The target was a DUF1806 family protein with the sequence: MRELTIDEAKQWLQTRIGRTVYLHMESNPEGYIRNIPVHLRAVHIRGEGPYRVYVEWDNPQGILQVNDITDVYEDEAVLVFTAYDTQTRISHNLEISVQPLSM

The starting minibinder had the sequence: DLSLEEVRRFLERIRDRDSFEELLYEAVKSGNFSAIRLIARRLAELAKSGSGDEALLAFARNKSTFKAFLMRHLKKAGFDAEGIVDAVAKELQ

Computed backbone of the complex, before any changes:
Amino acid sequence: MRELTIDEAKQWLQTRIGRTVYLHMESNPEGYIRNIPVHLRAVHIRGEGPYRVYVEWDNPQGILQVNDITDVYEDEAVLVFTAYDTQTRISHNLEISVQPLSM
Amino acid sequence: DLSLEEVRRFLERIRDRDSFEELLYEAVKSGNFSAIRLIARRLAELAKSGSGDEALLAFARNKSTFKAFLMRHLKKAGFDAEGIVDAVAKELQ
Repeated sequence: MRELTIDEAKQWLQTRIGRTVYLHMESNPEGYIRNIPVHLRAVHIRGEGPYRVYVEWDNPQGILQVNDITDVYEDEAVLVFTAYDTQTRISHNLEISVQPLSM
Repeated sequence: DLSLEEVRRFLERIRDRDSFEELLYEAVKSGNFSAIRLIARRLAELAKSGSGDEALLAFARNKSTFKAFLMRHLKKAGFDAEGIVDAVAKELQ
């Protein structure tokens, strides 16, 4: 696993536009979705830290927004965004994978 | 410093994600890599057995989130986060 800059994450995402990717999003502990296939249209990363991440897909159209992102990693073929509400507690995460996620 | 036996006893009692993350954070902060490996093995066991509350099971089944937690806290503690996470990842199988 490697930590990415926001610019590196944007570059990683550019190569995935127009392809099927698999989503995981978690709001800890309220709920999560995992391994959802989408036809990726765009990803926007906004702010200067913490970041807001907007994922857009089509066929049919949909959006997902995750706020308060502070860290970005690449884990093999998975891009991982994390947010913390305390020093030790992950509050949200978003994963974008080129392969189906493990269950 | 917690012994591996003390860590094992805590892991047997923990059922919630917040307590699990706290134990993992303390092991990282102290540089107790043997404890981190034991915690990772326990997480892999929980993922297979389905034991624990729903938030802990979600954490146990999402290996990339566990690795991200380690990366952040190992880096903040001044360790070789990438090297250690790669070594610990073998316990998640």

All structures and binding effects described here were computed and would need confirming by experiment.

Trial 1 made the swaps A58R and A68F in the starting design, where Ala58 rested against target Tyr32 and Ala68 against target Met1 and Tyr73. The pair was predicted to help binding, and the variant became the template for further swaps. Arg58 kept target Tyr32 and added packing against Glu26 and a hydrogen bond to the Pro29 backbone. Phe68 extended its position's reach to target Val80, Thr82, Ile90 and Asn93. Covering more of the target probably helped, though neither swap could be credited alone.

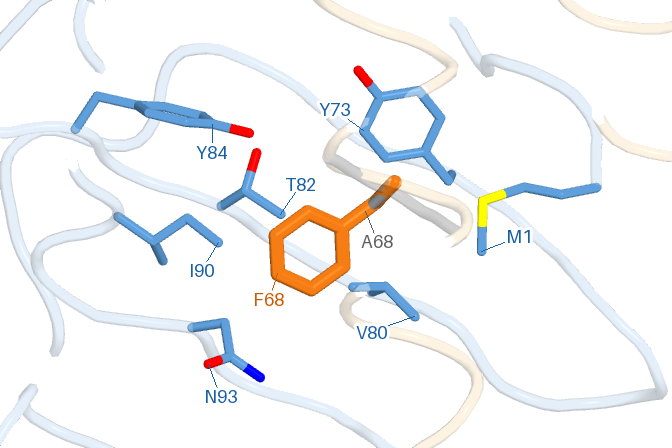
A68F, with the old side chain in gray, the new one in orange and target residues including Met1, Tyr73, Val80 and Ile90 in blue. Here and below, any dashes link polar atoms that lie close in one sampled model; the text goes by what most predictions agree on, which may be fewer bonds.

Trial 2 combined N62D, S64P and the reversion F68A. Asn62 touched target Arg34 and hydrogen-bonded to Glu95, Ser64 only grazed the target, and Phe68 covered the patch just described. This variant was predicted to bind more tightly and became the template. Asp62 formed a salt bridge with target Arg34 and a hydrogen bond to Asn93, despite lying near the acidic Glu26 and Glu95. Pro64 met target Val78, while Ala68 retained only target Met1 and Tyr73. The new charge pair may have contributed, as may proline, which suits the beginning of a helix. A large ring at position 68 appeared dispensable.

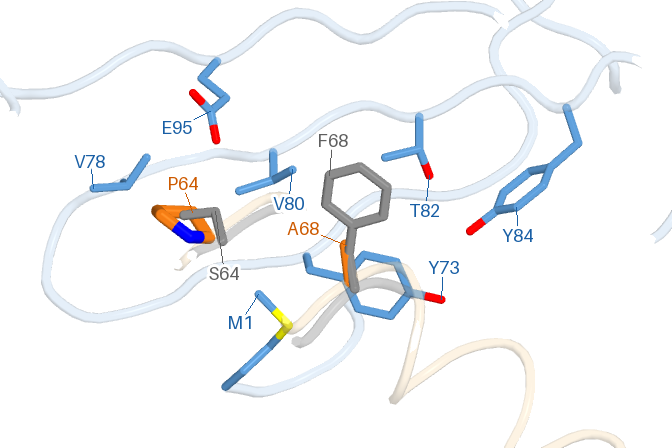
F68A and S64P with target Met1, Tyr73, Val78 and Val80.

Trial 3 introduced F69S, M71I and R72K in helix 5. Phe69 lay against target Ile90, and Met71 against target Met1, Arg2 and Tyr73. Arg72 formed a salt bridge with target Asp71 and leaned on Tyr84. Computed binding was far weaker, and the template was kept. Ser69 still touched target Ile90 and Lys72 preserved the salt bridge, but Ile71 lost target Arg2, and several helix 2 contacts disappeared. The contacts did not fully explain so large a drop, suggesting that side-chain size and shape also mattered.

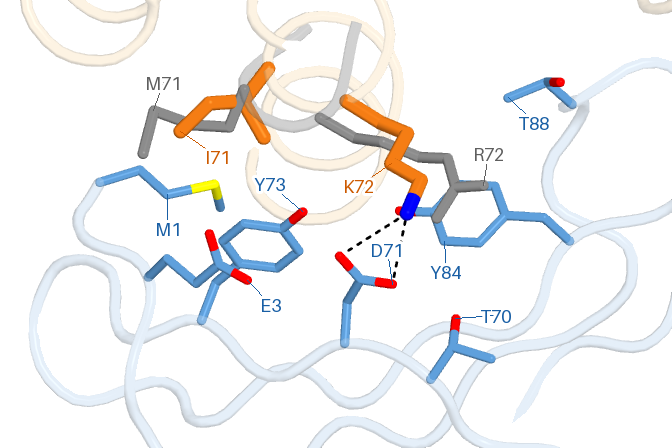
R72K and M71I with target Met1, Asp71, Tyr73 and Tyr84.

Trial 4 tested Y25F, D62L and K75G. Tyr25 touched target Thr88, while Asp62 and Lys75 formed salt bridges with target Arg34 and Glu3, respectively. Per the model, these swaps impaired recognition, and they were dropped. Phe25 kept its contact, but Leu62 lay against target Glu26 and Gly75 had no steady partner. Losing both salt bridges was a likely cause.

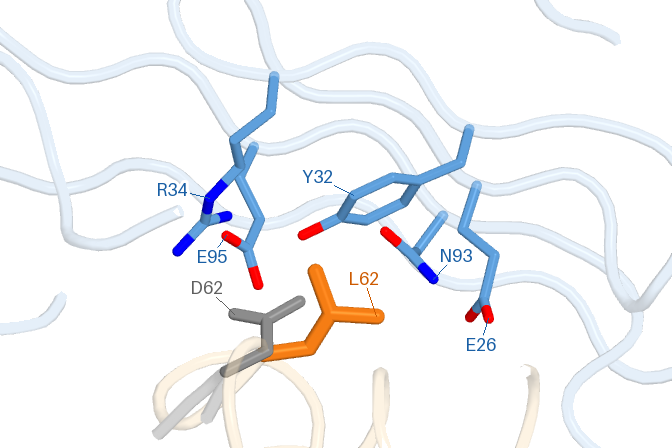
D62L with target Glu26, Arg34, Asn93 and Glu95.

Trial 5 paired E22L with T65V. Glu22 hydrogen-bonded to target Thr88 and formed a salt bridge with Arg89, while Thr65 hydrogen-bonded to target Asn93 and Glu95. The pair helped predicted binding and entered the template. Leu22 only brushed target Thr88, whereas Val65 packed against both of threonine's former partners. Elsewhere, binder Arg17, Tyr25 and Arg58 gained contacts with target Asn28, Gln87 and Pro29, respectively. Valine resembles threonine in shape but has no hydroxyl to strip of water, which may have made it easier to bury. Its effect was not separated from that of E22L.

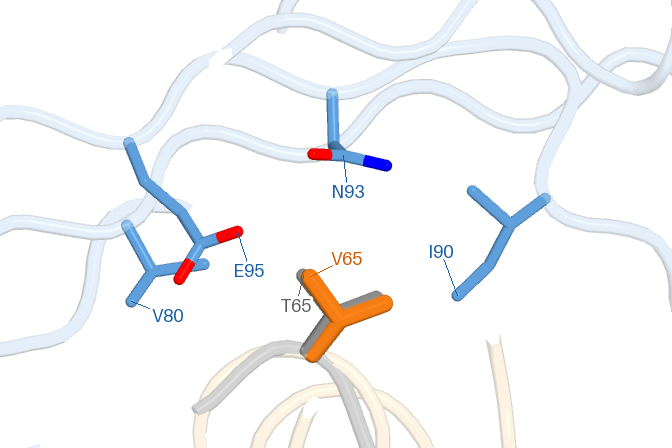
T65V with target Val80, Ile90, Asn93 and Glu95.

Trial 6 made F79H and D86E. Phe79 had no steady target contact, and Asp86 sat near the like-charged target Asp75. The variant was predicted to bind about as tightly as the template, which was retained. His79 found no partner either. Glu86 gained a hydrogen bond to the target Met1 backbone but stayed near Asp75, so any repulsion probably persisted.

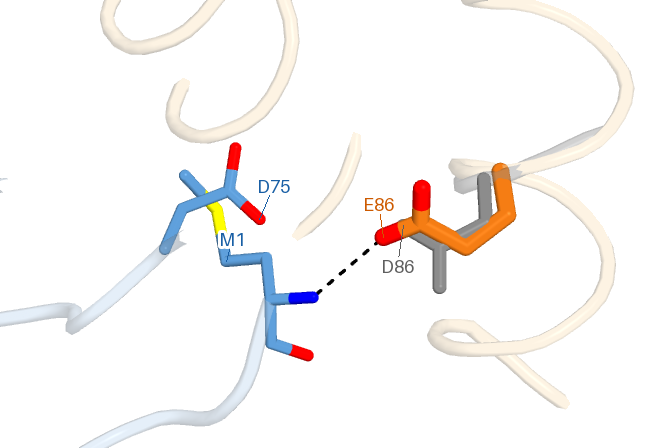
D86E with target Met1 and Asp75.

Trial 7 introduced V65Y and F69Y, where Val65 lay against target Asn93 and Glu95, and Phe69 against target Tyr84 and Ile90. Much weaker binding was computed, and neither swap was kept. Tyr65 touched target Ile90 and Asn93 but left Glu95. Tyr69 hydrogen-bonded to the target Thr88 backbone but left Tyr84. Binder Glu21 and Arg58 also lost their hydrogen bonds to the target backbone. With both tyrosines meeting target Ile90, crowding may have shifted the binder.

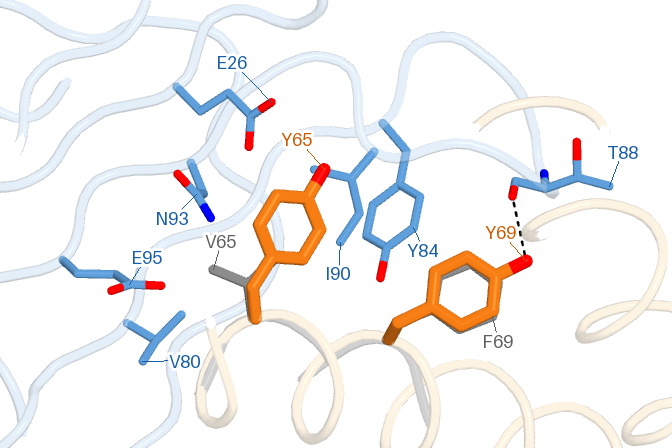
V65Y and F69Y with target Tyr84, Thr88, Ile90, Asn93 and Glu95.

Trial 8 tested V7A and H73Q. Val7, in helix 1, made no lasting target contact, and His73 skimmed target Tyr84, Gln87 and Thr88. In the model, recognition was essentially unchanged, and the template stayed. Ala7 remained out of contact, while Gln73 hydrogen-bonded to the target Gln87 backbone. That bond may have been worth little more than the bond to water it would replace.

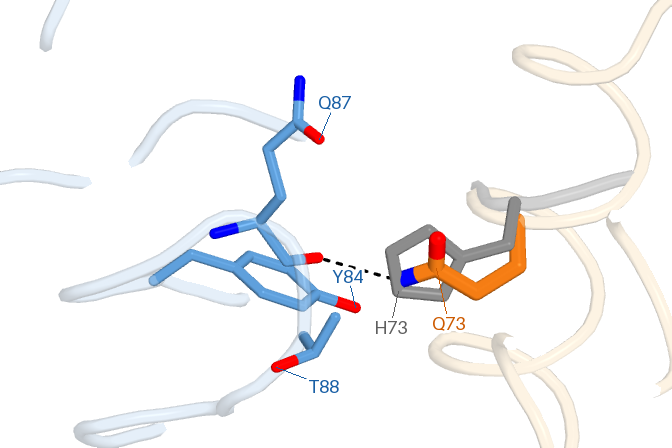
H73Q with target Tyr84, Gln87 and Thr88.

Trial 9 combined A55N, R61L and M71I. Ala55 rested on target Pro29, Arg61 grazed target Ser102, and Met71 spanned target Met1, Arg2 and Tyr73. The set greatly hurt predicted binding and was discarded. Asn55 added a hydrogen bond to target Asn28, Leu61 stayed peripheral, and Ile71 again lost target Arg2. Binder Arg58 lost both its salt bridge to target Glu26 and its bond to Pro29. Disturbance around that arginine and a poorer fit of branched isoleucine were both plausible causes.

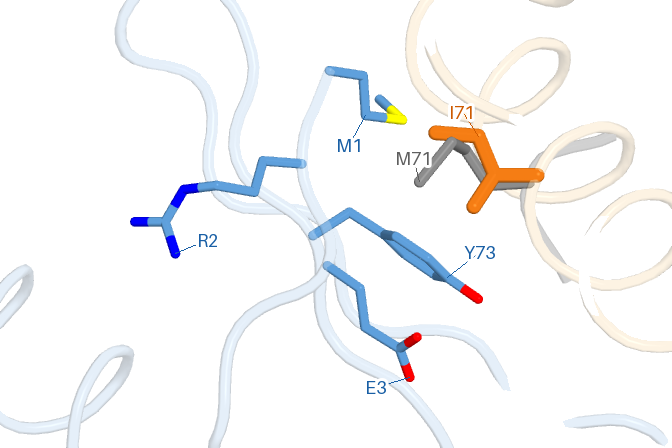
M71I with target Met1, Arg2, Glu3 and Tyr73.

Trial 10 paired E21Q with H73Q. Glu21 hydrogen-bonded to the target Ile90 backbone, and His73 made only glancing contacts. Predicted binding was about as tight as that of the template, which was kept. Gln21 bonded instead to the backbone of target Thr88, and Gln73 to that of target Gln87, while binder Arg58 lost its bond to target Pro29. The exchanges appeared to balance out.

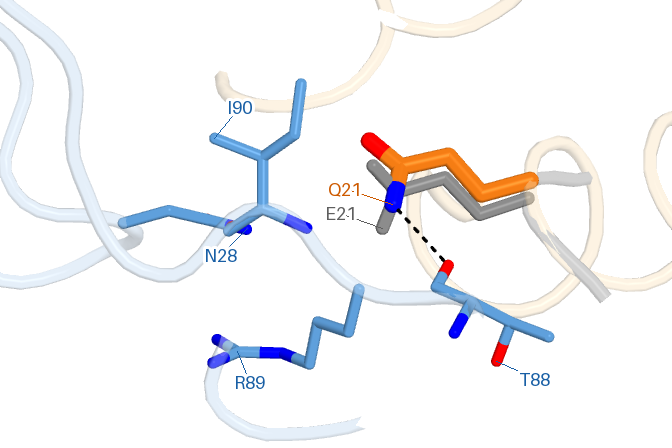
E21Q with target Asn28, Thr88, Arg89 and Ile90.

Trial 11 made E12K and H73Q. Glu12 had no steady target partner, and His73 sat at the fringe of the interface. Computed binding was essentially unaltered, so the template remained. Lys12 made no lasting contact, and Gln73 again bonded to the target Gln87 backbone. The charge reversal in helix 1 was probably too far from the interface to matter.

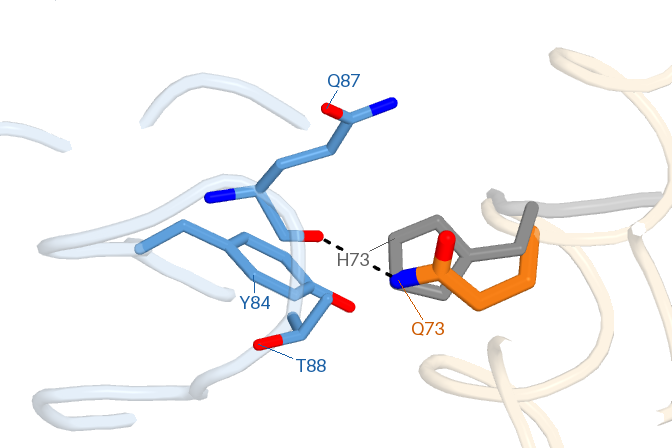
H73Q beside target Tyr84, Gln87 and Thr88.

Trial 12 introduced R58E and R72A. Arg58 formed a salt bridge with target Glu26, lay against Tyr32 and bonded to the Pro29 backbone. Arg72 paired with target Asp71 and leaned on Tyr84. Per the model, recognition was severely impaired, and the swaps were rejected. Glu58 still touched target Tyr32 but put a negative charge beside Glu26, while Ala72 scarcely reached the target. Removing two salt bridges and adding a repulsion likely explained the loss.

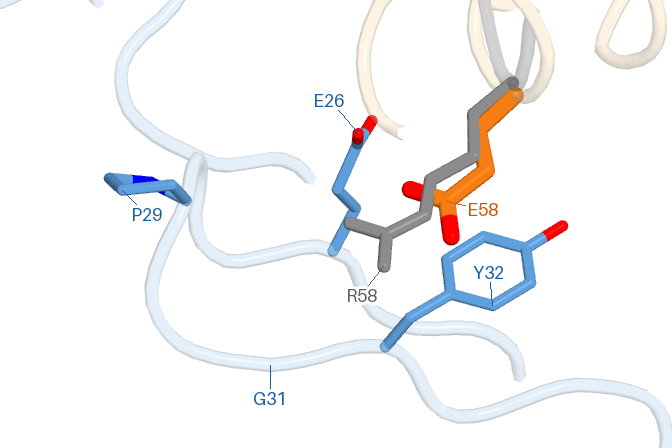
R58E with target Glu26, Pro29, Gly31 and Tyr32.

Trial 13 tested R58Y and R72W at the same two arginines, each of which engaged an acidic and an aromatic target residue. The pair strongly hurt predicted binding and was not kept. Tyr58 packed against target Glu26 and Tyr32 and hydrogen-bonded to Arg34, and Trp72 retained target Tyr84. Both salt bridges were gone, suggesting that aromatic packing could not stand in for positive charge at one or both sites.

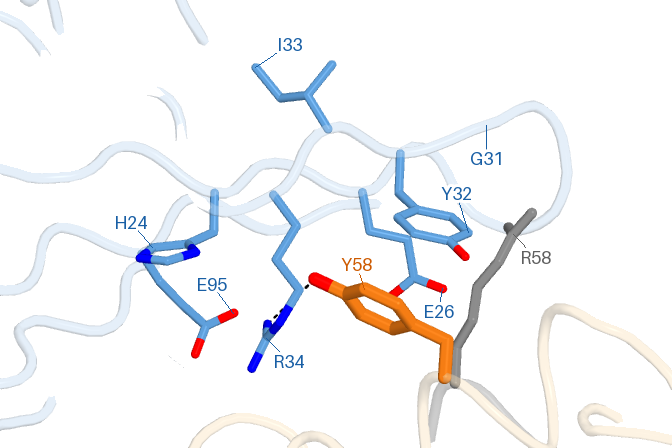
R58Y with target Glu26, Tyr32 and Arg34.

Trial 14 combined E21Y, R61E and A68I. Glu21 bonded to the target Ile90 backbone, Arg61 brushed target Ser102, and Ala68 touched target Met1 and Tyr73. The variant was predicted to bind far less tightly, and the template stood. Tyr21 traded the hydrogen bond for packing against target Arg89, and Glu61 stayed peripheral. Ile68 added target Val80 and Thr82, but binder Val65 lost target Asn93 and Glu95. Bulk alone at position 68 was an unlikely explanation, since phenylalanine had been accommodated in trial 1. Isoleucine's branching near the backbone, or the other swaps, may have unsettled the interface.

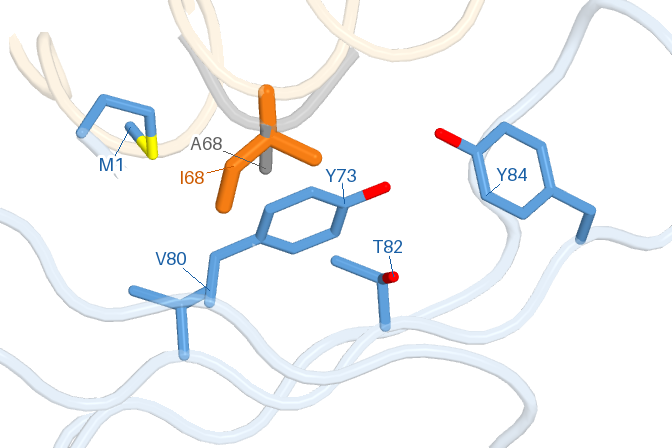
A68I with target Met1, Tyr73, Val80 and Thr82.

Trial 15 made R17I and D62Y. Arg17 formed a salt bridge with target Glu26 and touched Asn28, while Asp62 paired with target Arg34. Far weaker binding was computed, and the swaps were dropped. Ile17 hardly reached target Asn28. Tyr62 packed against target Tyr32, Arg34 and Met103 and made new hydrogen bonds, but these apparently could not offset the lost salt bridges.

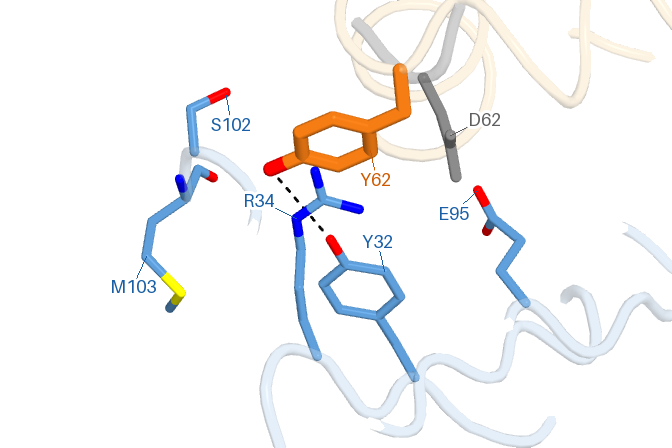
D62Y with target Tyr32, Arg34 and Met103.

Trial 16 introduced L22N, E82V and D86F. Leu22 grazed target Thr88, Glu82 lay against target Arg2, and Asp86 sat near target Asp75. The model indicated impaired recognition, so the template was retained. Asn22 and Val82 made only faint contacts, and Phe86 had no steady partner. Losing the contact with target Arg2, along with others at Asn28, Pro29 and Gln87, may have outweighed any relief of repulsion.

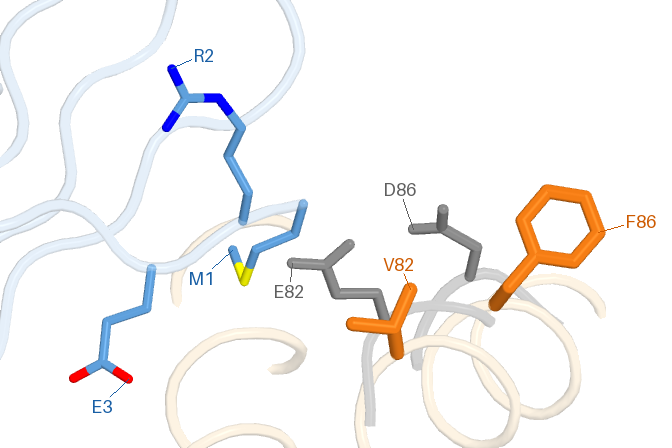
E82V and D86F with target Met1, Arg2 and Glu3.

Trial 17 tested R17H, R61A and R72M. Arg17 and Arg72 formed salt bridges with target Glu26 and Asp71, respectively, whereas Arg61 only skimmed target Ser102. The set greatly hurt predicted binding and was discarded. His17 and Ala61 scarcely met the target, and Met72 kept target Tyr84 without the charge pair. The missing salt bridges were again the likeliest reason.

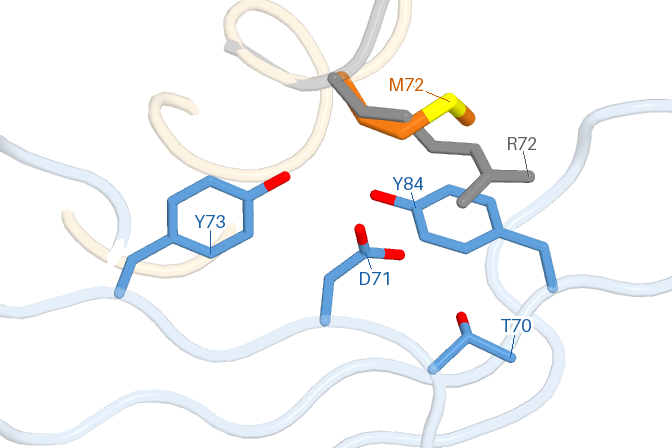
R72M with target Thr70, Asp71, Tyr73 and Tyr84.

Trial 18 combined E21D, F69L and M71K. Glu21 bonded to the target Ile90 backbone, Phe69 touched target Tyr84 and Ile90, and Met71 touched target Met1, Arg2 and Tyr73. The variant was predicted to bind less tightly and was not adopted. The shorter Asp21 lost the hydrogen bond, while Leu69 kept both partners. Lys71 retained target Tyr73 and bonded to the Met1 backbone, but no longer packed against Met1 or Arg2. Shorter reach at position 21 and reduced packing at position 71 may both have contributed.

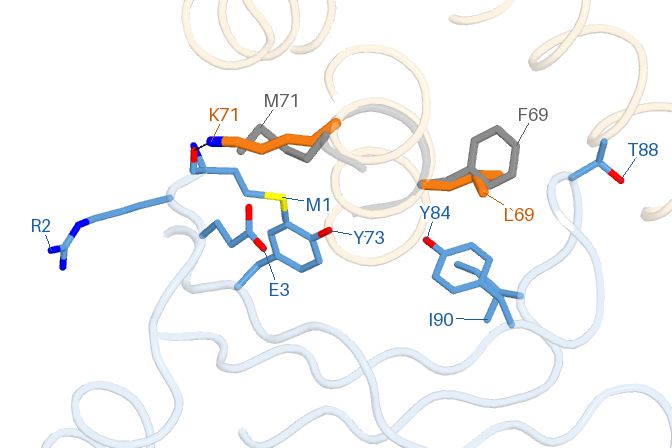
M71K and F69L with target Met1, Arg2, Tyr73, Tyr84 and Ile90.

The best design overall was the template from trial 5, carrying E22L, A58R, N62D, S64P and T65V. It was predicted to bind far better than the starting design, and its interface was modelled with confidence. Its sequence was: DLSLEEVRRFLERIRDRDSFELLLYEAVKSGNFSAIRLIARRLAELAKSGSGDEALLRFARDKPVFKAFLMRHLKKAGFDAEGIVDAVAKELQ

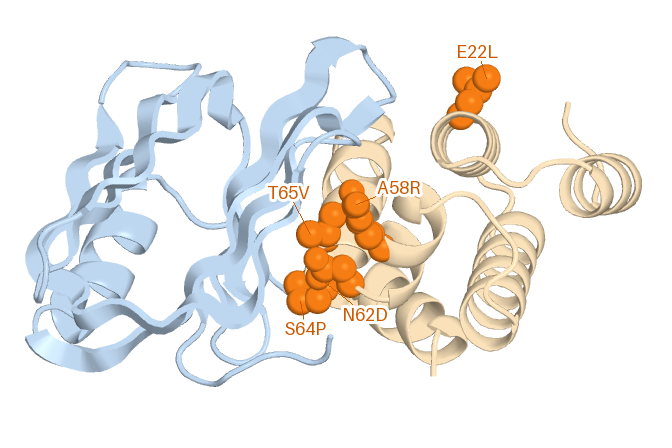
The final complex, with the target in pale blue, the binder in pale orange and the side chains that differ from the start as orange spheres.

Taken together, the predictions favored a binder that matched the target's charges: Arg17 and Arg58 for target Glu26, Asp62 for target Arg34, Arg72 for target Asp71, and Lys75 for target Glu3. Binder Asp18 and Lys67 also paired with target Arg89 and Asp75, respectively, but were never varied. Among these charges, the favored packing came largely from nonpolar side chains on helix 5. Compact Pro64 met target Val78, Val65 met target Asn93 and Glu95, and Phe69 met target Tyr84 and Ile90, while small Ala68 and flexible Met71 shared target Met1 and Tyr73. In helix 2, Glu21 had the length to reach the target backbone.

The predictions disfavored combinations that removed or reversed the salt bridges, even when aromatic packing replaced them, or that placed tyrosines at binder positions 65 and 69 or isoleucine at 68 or 71. The swaps tried at binder positions 7, 12, 73 and 79 offered no predicted gain. Because every trial changed several residues, these preferences were firmer as a pattern than for any single position.